Researcher: The target is mitochondrial zinc maintenance protein 1 from Pucciniales: MTRSGILRHQAVKVYKQLIRLSDHYPDPSYNLAGKTRECFRSTMSRLEGIQDGTLREEELAKSISKAIFIRKEVEALIFLSRYRELKRRYGDTRHSPN

The starting binder is a 116-residue nanobody: QVQLQESGGGLVQAGGSLRLSCAASGNISSIDFMGWYRQAPGKEREFVAGIQFGITRYADSVKGRFTISRDNAKNTVYLQMNSLKPEDTAVYYCAARRGIFDPYYWGQGTQVTVSS

Backbone model:
């Protein structure tokens, strides 16, 4: 598999992960899935316009890194939202809630 | 566009307290994150505290000393800073974001100076 093919596979994987996470995003009105699809389409369209193959690969790698960062933030928000809800429902009753 | 206006900075002795405010105005109906970053001379801007979806987060260096709160009716976020230390000296910037794919809006900054 070429480096370009590897990067493309990584991009698809990260964007699919974000779409799967969107069902659990704390704000359903934000339409995380829709924004993720548009971001992917826009990014791939922009990269197709780059003629220099080395530059195109660098820009793809940068966009993958940005997408991974966003995925991690989404995962953290989902985790913290669930943790807060679980603690509110089942927290230790001997602790002051203050 | 969203405009952010900070207030409440100043000079305070170590161990003292300050309360920062940041009011958001403009097209504010869908902001999900509001919070504070700070920047000391010669250093990069760093996260201090934030609220998103009712969840508060704090940098480790301020946990237990700083408290963030948000008044959604006024679209205002507050930072109560207690037990201030000289290393808290920085320009404090209010930050807001509509959603995770959107860029941050920034205030102009307010100076906090903690003397020993």
């Amino acid at each position: 598999m070429t480096r370009s093919g590897i990067l493309r596979h990584q991009a698809v994987k990260v964007y699919k992960q974000l779409i799967r996470l969107s069902d659990h995003y704390p704000d359903p009105s934000y339409n995380l899935a829709g924004k993720t699809r548009e971001c992917f389409r826009s990014t791939m369209s922009r990269l197709e316009g780059i003629q220099d193959g080395t530059l195109r690969e660098e820009e793809l790698a940068k966009s993958i890194s940005k997408a991974i960062f966003i995925r991690k933030e989404v995962e953290a928000l989902i985790f913290l939202s669930r943790y807060r809800e679980l603690k509110r429902r089942y927290g230790d009753t001997r602790h002051s809630p203050n | 566009q969203v405009q952010l206006q900070e207030s409440g900075g100043g000079l305070v002795q170590a161990g003292g307290s300050l309360r920062l405010s940041c009011a958001a105005s403009g097209n504010i109906s869908s902001i999900d994150f509001m919070g504070w970053y700070r920047q000391a001379p010669g250093k990069e801007r760093e996260f201090v505290a934030g609220i998103q979806f009712g969840i508060t987060r704090y940098a480790d260096s301020v946990k237990g000393r700083f408290t963030i709160s948000r008044d959604n009716a006024k679209n205002t976020v507050y930072l109560q800073m207690n037990s201030l230390k000289p290393e808290d000296t920085a320009v404090y910037y209010c930050a807001a974001r509509r959603g995770i794919f959107d860029p941050y809006y920034w205030g102009q900054g307010t100076q906090v100076t903690v003397s020993s």

Numbering runs sequentially along each chain, without an antibody scheme. How does the nanobody sit?

Modeller: All structures here, and all verdicts on binding, are computed rather than measured. The binder's CDR3 sets Ile100 and Phe101 against largely hydrophobic helical surfaces, while its Arg97 pairs with target Glu73. In CDR2, Gln52, Phe53 and Ile55 cover the target's Leu77, Leu80 and part of a loop running from Tyr25 to Tyr30.

Researcher: Will R57Y, in CDR2, let the binder engage the target more strongly?

Modeller: No, far less strongly, by prediction. The binder's Arg57 only grazes target Ala76, Leu77 and Leu80, yet with tyrosine there is no reliable pose. Those faint contacts don't explain the loss.

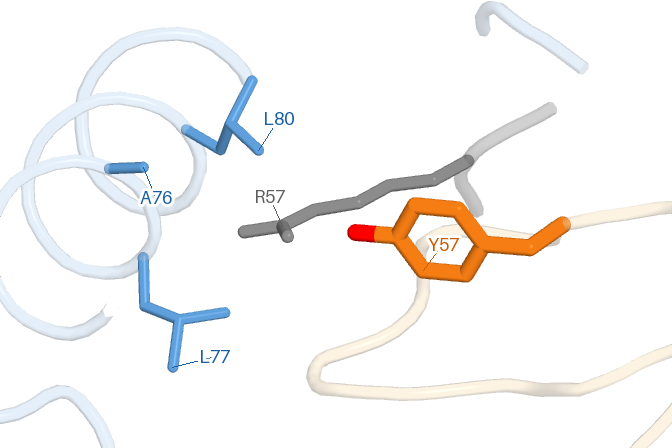
R57Y is shown beside target Ala76, Leu77 and Leu80, with the old side chain gray, the new one orange and target residues blue. These views use one predicted model apiece and draw its polar contacts as dashes; the description keeps to bonds found in a majority of the models.

Researcher: Is the I100E variant, changed in CDR3, going to bind worse?

Modeller: No, it is predicted to bind about equally. Isoleucine rests on target Ile70, Glu73 and Val74. Glutamate keeps Ile70 and Val74, reaches Leu32 and hydrogen-bonds to Tyr25, but brings its negative charge near Glu73. The binder's Asp32 also nears target Asp27. Gains and repulsions may cancel, and the starting design stays.

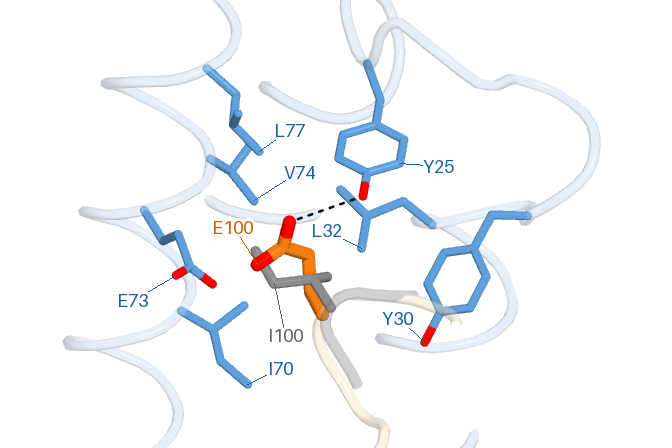
I100E is shown among target Tyr25, Ile70, Glu73 and Val74.

Researcher: Briefly: I100R and binding?

Modeller: It impairs predicted binding severely, and no dependable pose emerges. A positive charge might seem to suit target Glu73, but arginine's long, charged side chain may fit poorly where isoleucine meets Ile70 and Val74.

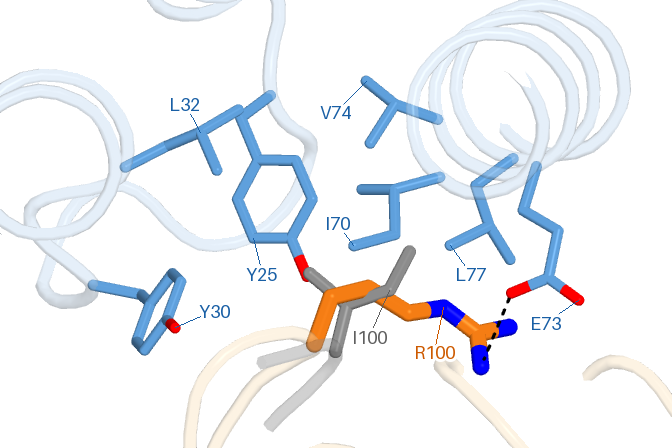
I100R is shown near target Ile70, Glu73 and Val74.

Researcher: What is the net effect of making R57L and I100M together?

Modeller: A net loss in computed binding. The binder gives up a charge at the edge of the site and trades branched isoleucine for flexible methionine beside target Ile70 and Val74. The pose becomes uncertain, and this trial cannot separate the two effects.

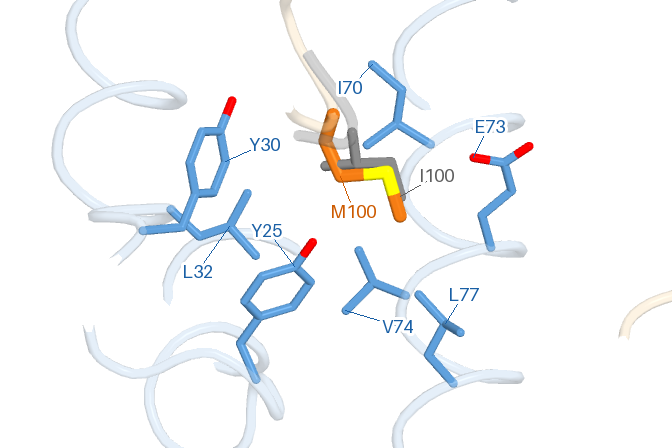
I100M is shown with target Ile70, Glu73 and Val74.

Researcher: What are Q52I and I55L, both in CDR2, likely to do to binding?

Modeller: Likely enhance it, and this becomes the best design so far. Binder position 52 still lies on target Leu77, and 55 on Leu80. Elsewhere, the binder's Arg98 settles against target Tyr30, its Asp32 closes on Asp27, and its Ile100 leaves Glu73. Aliphatic side chains plausibly match the two target leucines well, though neither replacement can take the credit alone.

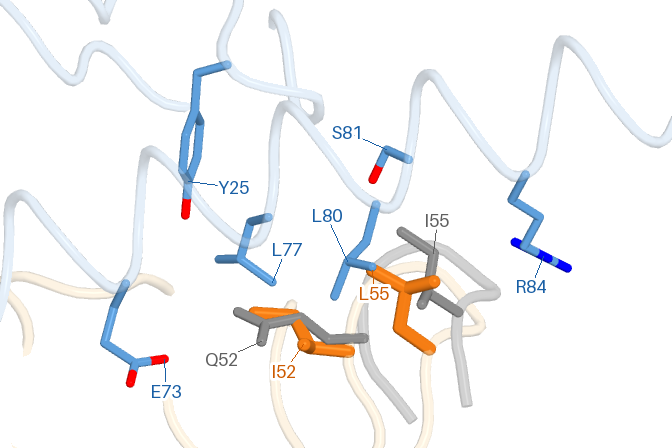
Q52I and I55L are shown against target Leu77 and Leu80.

Researcher: Will adding R98G and G99P in CDR3 strengthen the binder's hold?

Modeller: No, the predicted hold is much weaker, without a credible pose. The binder's Arg98 makes a salt bridge with target Asp27, hydrogen-bonds to Ser29 and leans on Tyr30; glycine has no side chain to do this. Proline may also constrain the backbone at Gly99, which just brushes that tyrosine.

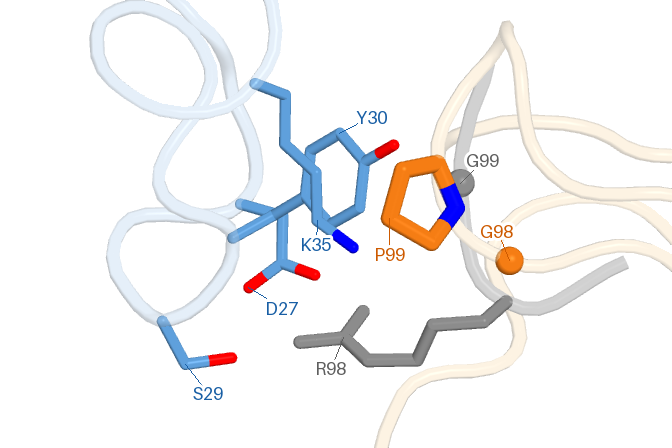
R98G and G99P are laid onto the earlier design's pose, near target Asp27, Ser29 and Tyr30.

Researcher: Is a variant with D32G, in CDR1, and I100L going to bind worse?

Modeller: Yes, far worse in the model, which cannot place it confidently. Glycine removes the like-charge pairing of binder Asp32 with target Asp27, but also their packing. Leucine shifts the branch point of the side chain facing target Ile70 and Val74. Either could be responsible.

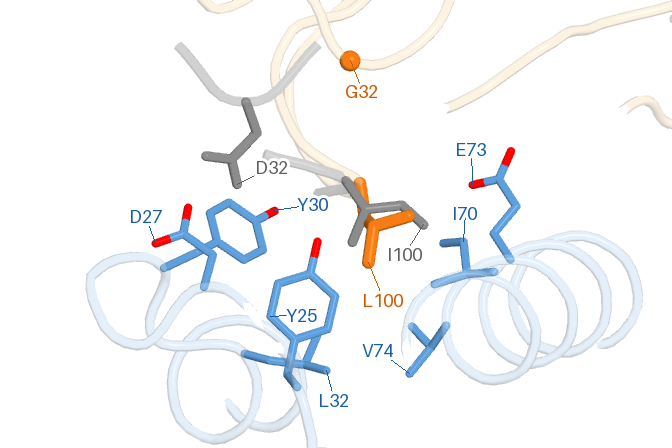
D32G and I100L are shown with target Asp27, Ile70 and Val74.

Researcher: Briefly: D32I on its own?

Modeller: It is expected to impair binding heavily, with no trustworthy pose. Both variants lacking the binder's Asp32 fare badly, despite removing an apparent repulsion with target Asp27. The aspartate may help shape the binder's loops, but the contacts don't settle that.

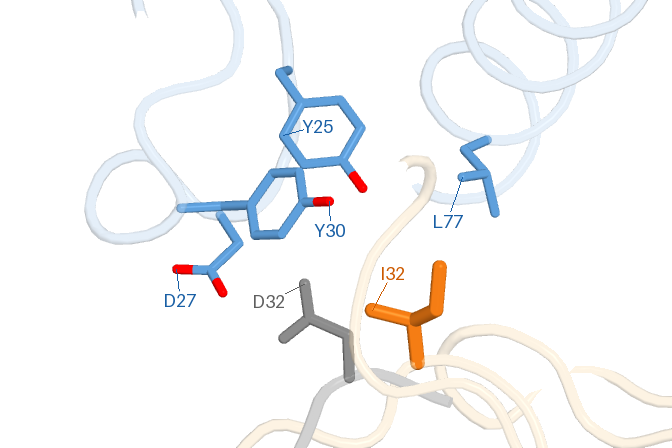
D32I is shown beside target Tyr25 and Asp27.

Researcher: What is the net effect of altering CDR3 with G99A and D102N?

Modeller: A large net loss in predicted binding, with the pose unresolved. The binder's Asp102 hydrogen-bonds to target Tyr30 and forms a salt bridge with Lys35, which neutral asparagine cannot preserve. Alanine adds a methyl group where the loop may need glycine's freedom. The blame can't be divided.

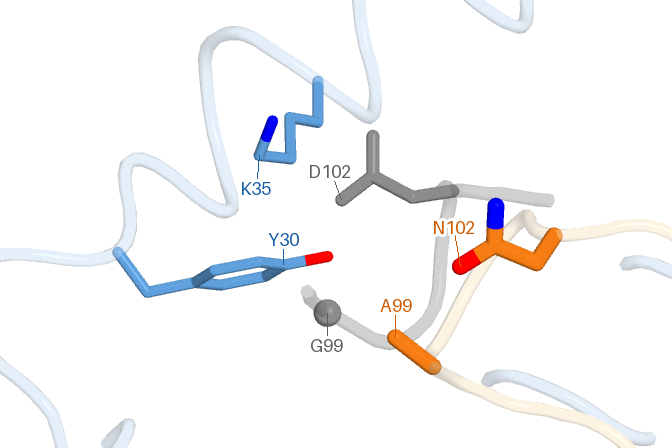
G99A and D102N are shown near target Tyr30 and Lys35.

Researcher: What's F101Y, also in CDR3, likely to do?

Modeller: Likely enhance binding, and it joins the best design so far. Like phenylalanine, tyrosine nestles among target Leu32, Lys35, Thr36, Cys39 and Ile70, with a backbone hydrogen bond to Tyr30. It adds a hydrogen bond to Thr36, and the binder's Ile100 regains contact with Glu73. The hydroxyl seems to find a polar partner at no cost to the ring's fit.

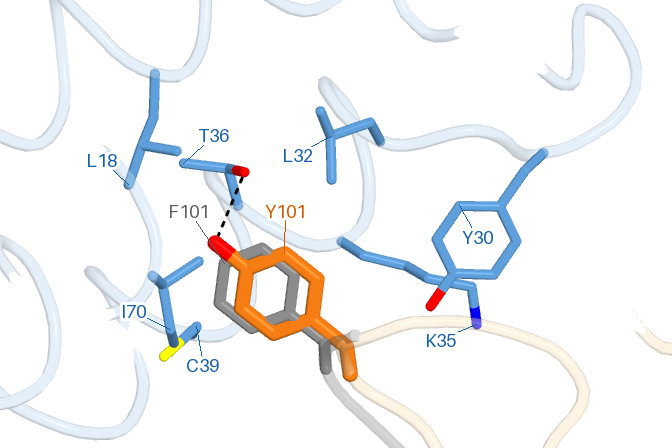
F101Y is shown among target Leu32, Lys35, Thr36, Cys39 and Ile70.

Researcher: Will I100F let the binder engage the target more strongly?

Modeller: Yes, more strongly in the prediction, so it is carried forward. Isoleucine at this stage touches target Ile70 and Glu73. Phenylalanine keeps both, extends to Tyr25, Val74 and Leu77, and makes a backbone hydrogen bond to Tyr30. The binder's Asp32 also gains a hydrogen bond to Tyr25. The broad ring probably fills the space between helix and loop more completely.

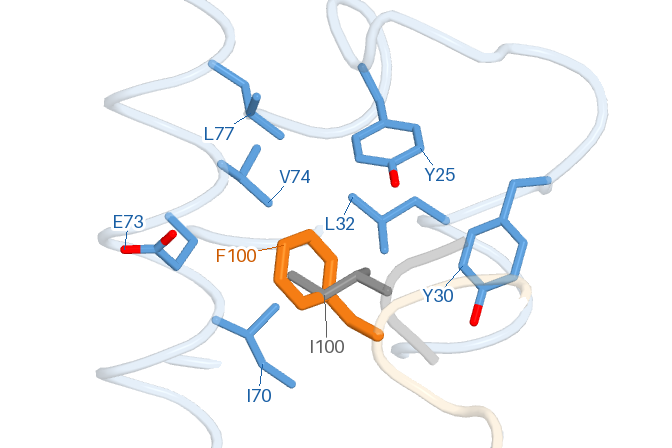
I100F is shown among target Tyr25, Ile70, Glu73, Val74 and Leu77.

Researcher: Is the S30N variant, in CDR1, going to bind worse?

Modeller: Yes, it is predicted to bind worse. The binder's Ser30 hydrogen-bonds to target Asp27, whereas asparagine bonds to Ser29 instead. A short hydroxyl paired with a charged carboxylate may be worth more than that neutral pairing.

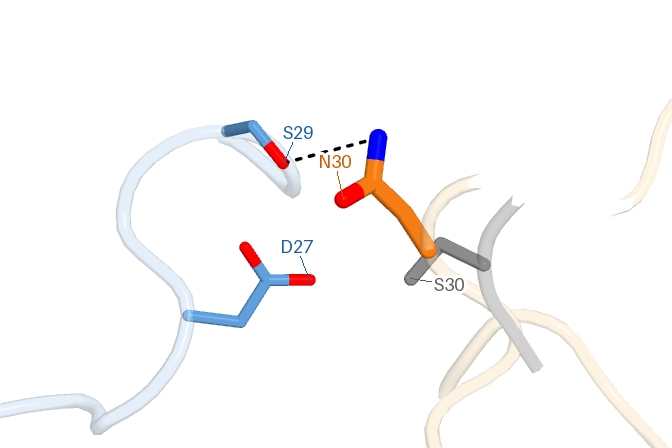
S30N is shown beside target Asp27 and Ser29.

Researcher: Briefly: R98S and binding?

Modeller: It impairs modelled binding. Serine still touches target Tyr30, but arginine's salt bridge to Asp27 and hydrogen bond to Ser29 disappear, as does the bond from binder Asp32 to target Tyr25. This single replacement suggests that arginine's reach and charge matter here.

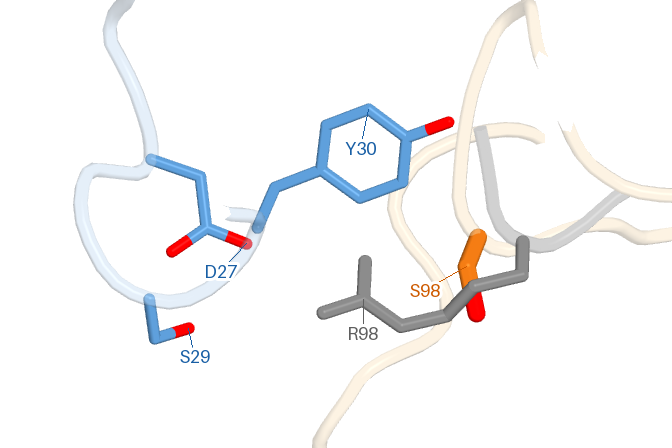
R98S is shown with target Asp27, Ser29 and Tyr30.

Researcher: What is the net effect when the best design so far takes R57L and F100L?

Modeller: A large net loss in computed binding. The binder's Arg57 by now has a salt bridge with target Glu73, which leucine only skims. Leu100 keeps most of phenylalanine's neighbours and touches target Tyr30, but misses Leu77.

The effects spread. Binder Arg97 pairs with Glu73, and Leu55 reaches target Ser81 and Arg84. However, binder Arg98 loses its bridge to Asp27, Phe53 leaves Leu77, and Asp32 loses its bond to Tyr25. The new contacts apparently don't compensate, and neither replacement is isolated.

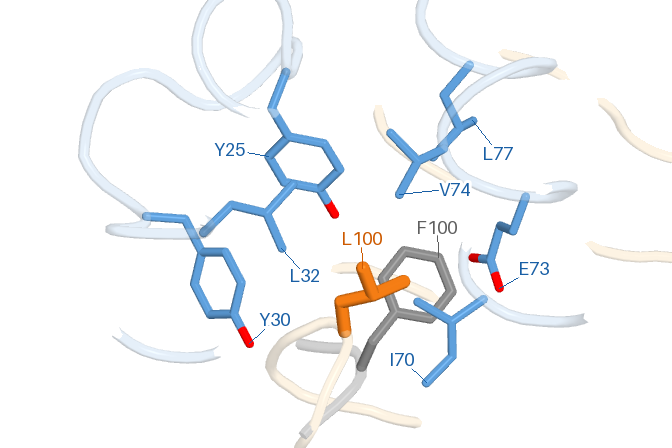
F100L is shown among target Tyr25, Ile70, Val74 and Leu77.

Researcher: What's F53L, in CDR2, likely to do to binding?

Modeller: Likely enhance it, making this the best design so far. Leucine keeps phenylalanine's packing on target Tyr25, Asp27 and Leu77. Contact with Pro26 and a backbone hydrogen bond to Arg84 are lost, along with binder Asp32's bond to Tyr25. The smaller side chain may sit more easily, but the contacts alone don't account for the gain.

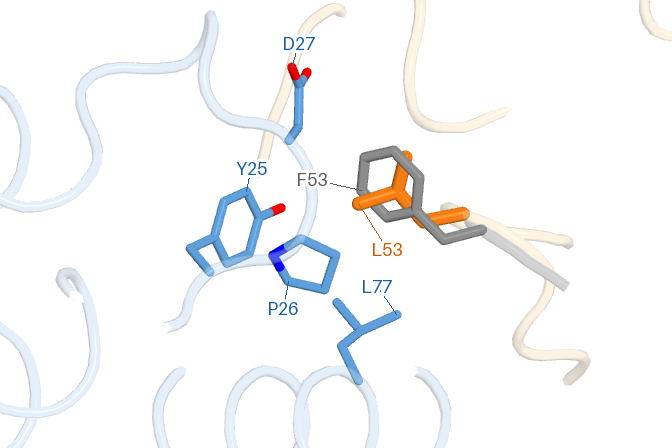
F53L is shown against target Tyr25, Pro26, Asp27 and Leu77.

Researcher: Will R98K with G99S let the binder engage more strongly?

Modeller: No, much less strongly by prediction, and no convincing pose remains. Lysine keeps the charge but lacks the forked guanidinium with which arginine can address both target Asp27 and Ser29. Serine adds bulk next to target Tyr30. Every variant lacking binder Gly99 fares badly, though each carries a second replacement.

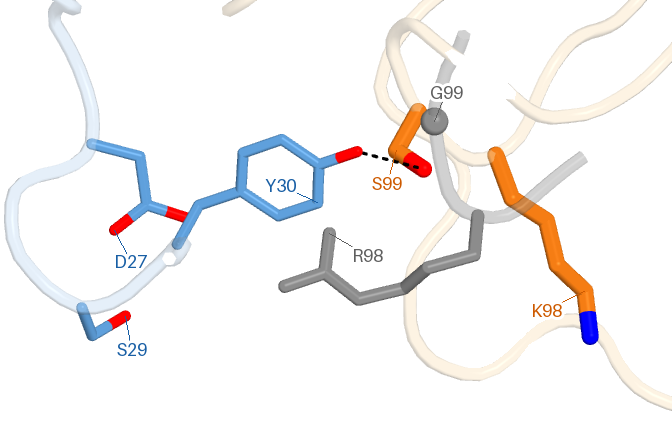
R98K and G99S are shown near target Asp27, Ser29 and Tyr30.

Researcher: Which design comes out best overall?

Modeller: The one carrying Q52I, F53L, I55L, I100F and F101Y. It is predicted to bind far better than the start, with a confidently modelled interface. Its sequence is: QVQLQESGGGLVQAGGSLRLSCAASGNISSIDFMGWYRQAPGKEREFVAGIILGLTRYADSVKGRFTISRDNAKNTVYLQMNSLKPEDTAVYYCAARRGFYDPYYWGQGTQVTVSS

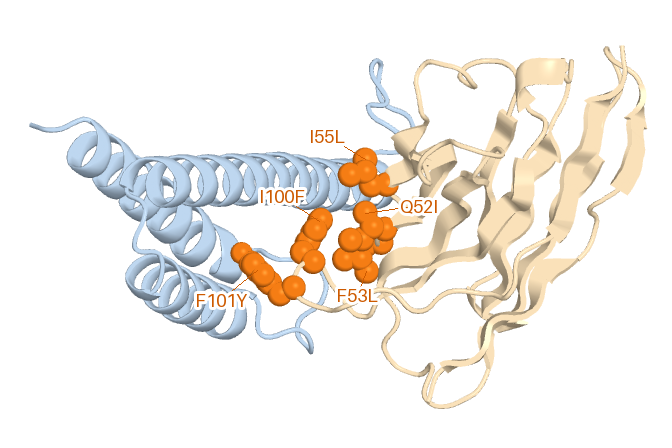
The whole final complex is shown, with the target pale blue, the binder pale orange and side chains that differ from the start as orange spheres.

Researcher: So what does this target want from a binder?

Modeller: The predictions favor two neighbouring aromatic rings in CDR3: Phe100 spanning target Tyr25, Ile70, Val74 and Leu77, and Tyr101 in the pocket by target Leu32 and Cys39, hydrogen-bonded to Thr36. In CDR2 they favor aliphatic Ile52, Leu53 and Leu55 over the surface around target Leu77 and Leu80.

Around that core, they favor matched polar partners: binder Arg98 with target Asp27 and Ser29, binder Arg57 with target Glu73, and binder Asp102 with target Lys35 and Tyr30. The binder's Ser30 and Asp32 are best retained, as is Gly99, although the evidence for Gly99 and Asp102 comes only from paired replacements.

They argue against arginine at binder position 100, tyrosine at 57 and a shortened side chain at 98. They also caution against replacing a residue merely because its contact looks faint or its charge looks mismatched.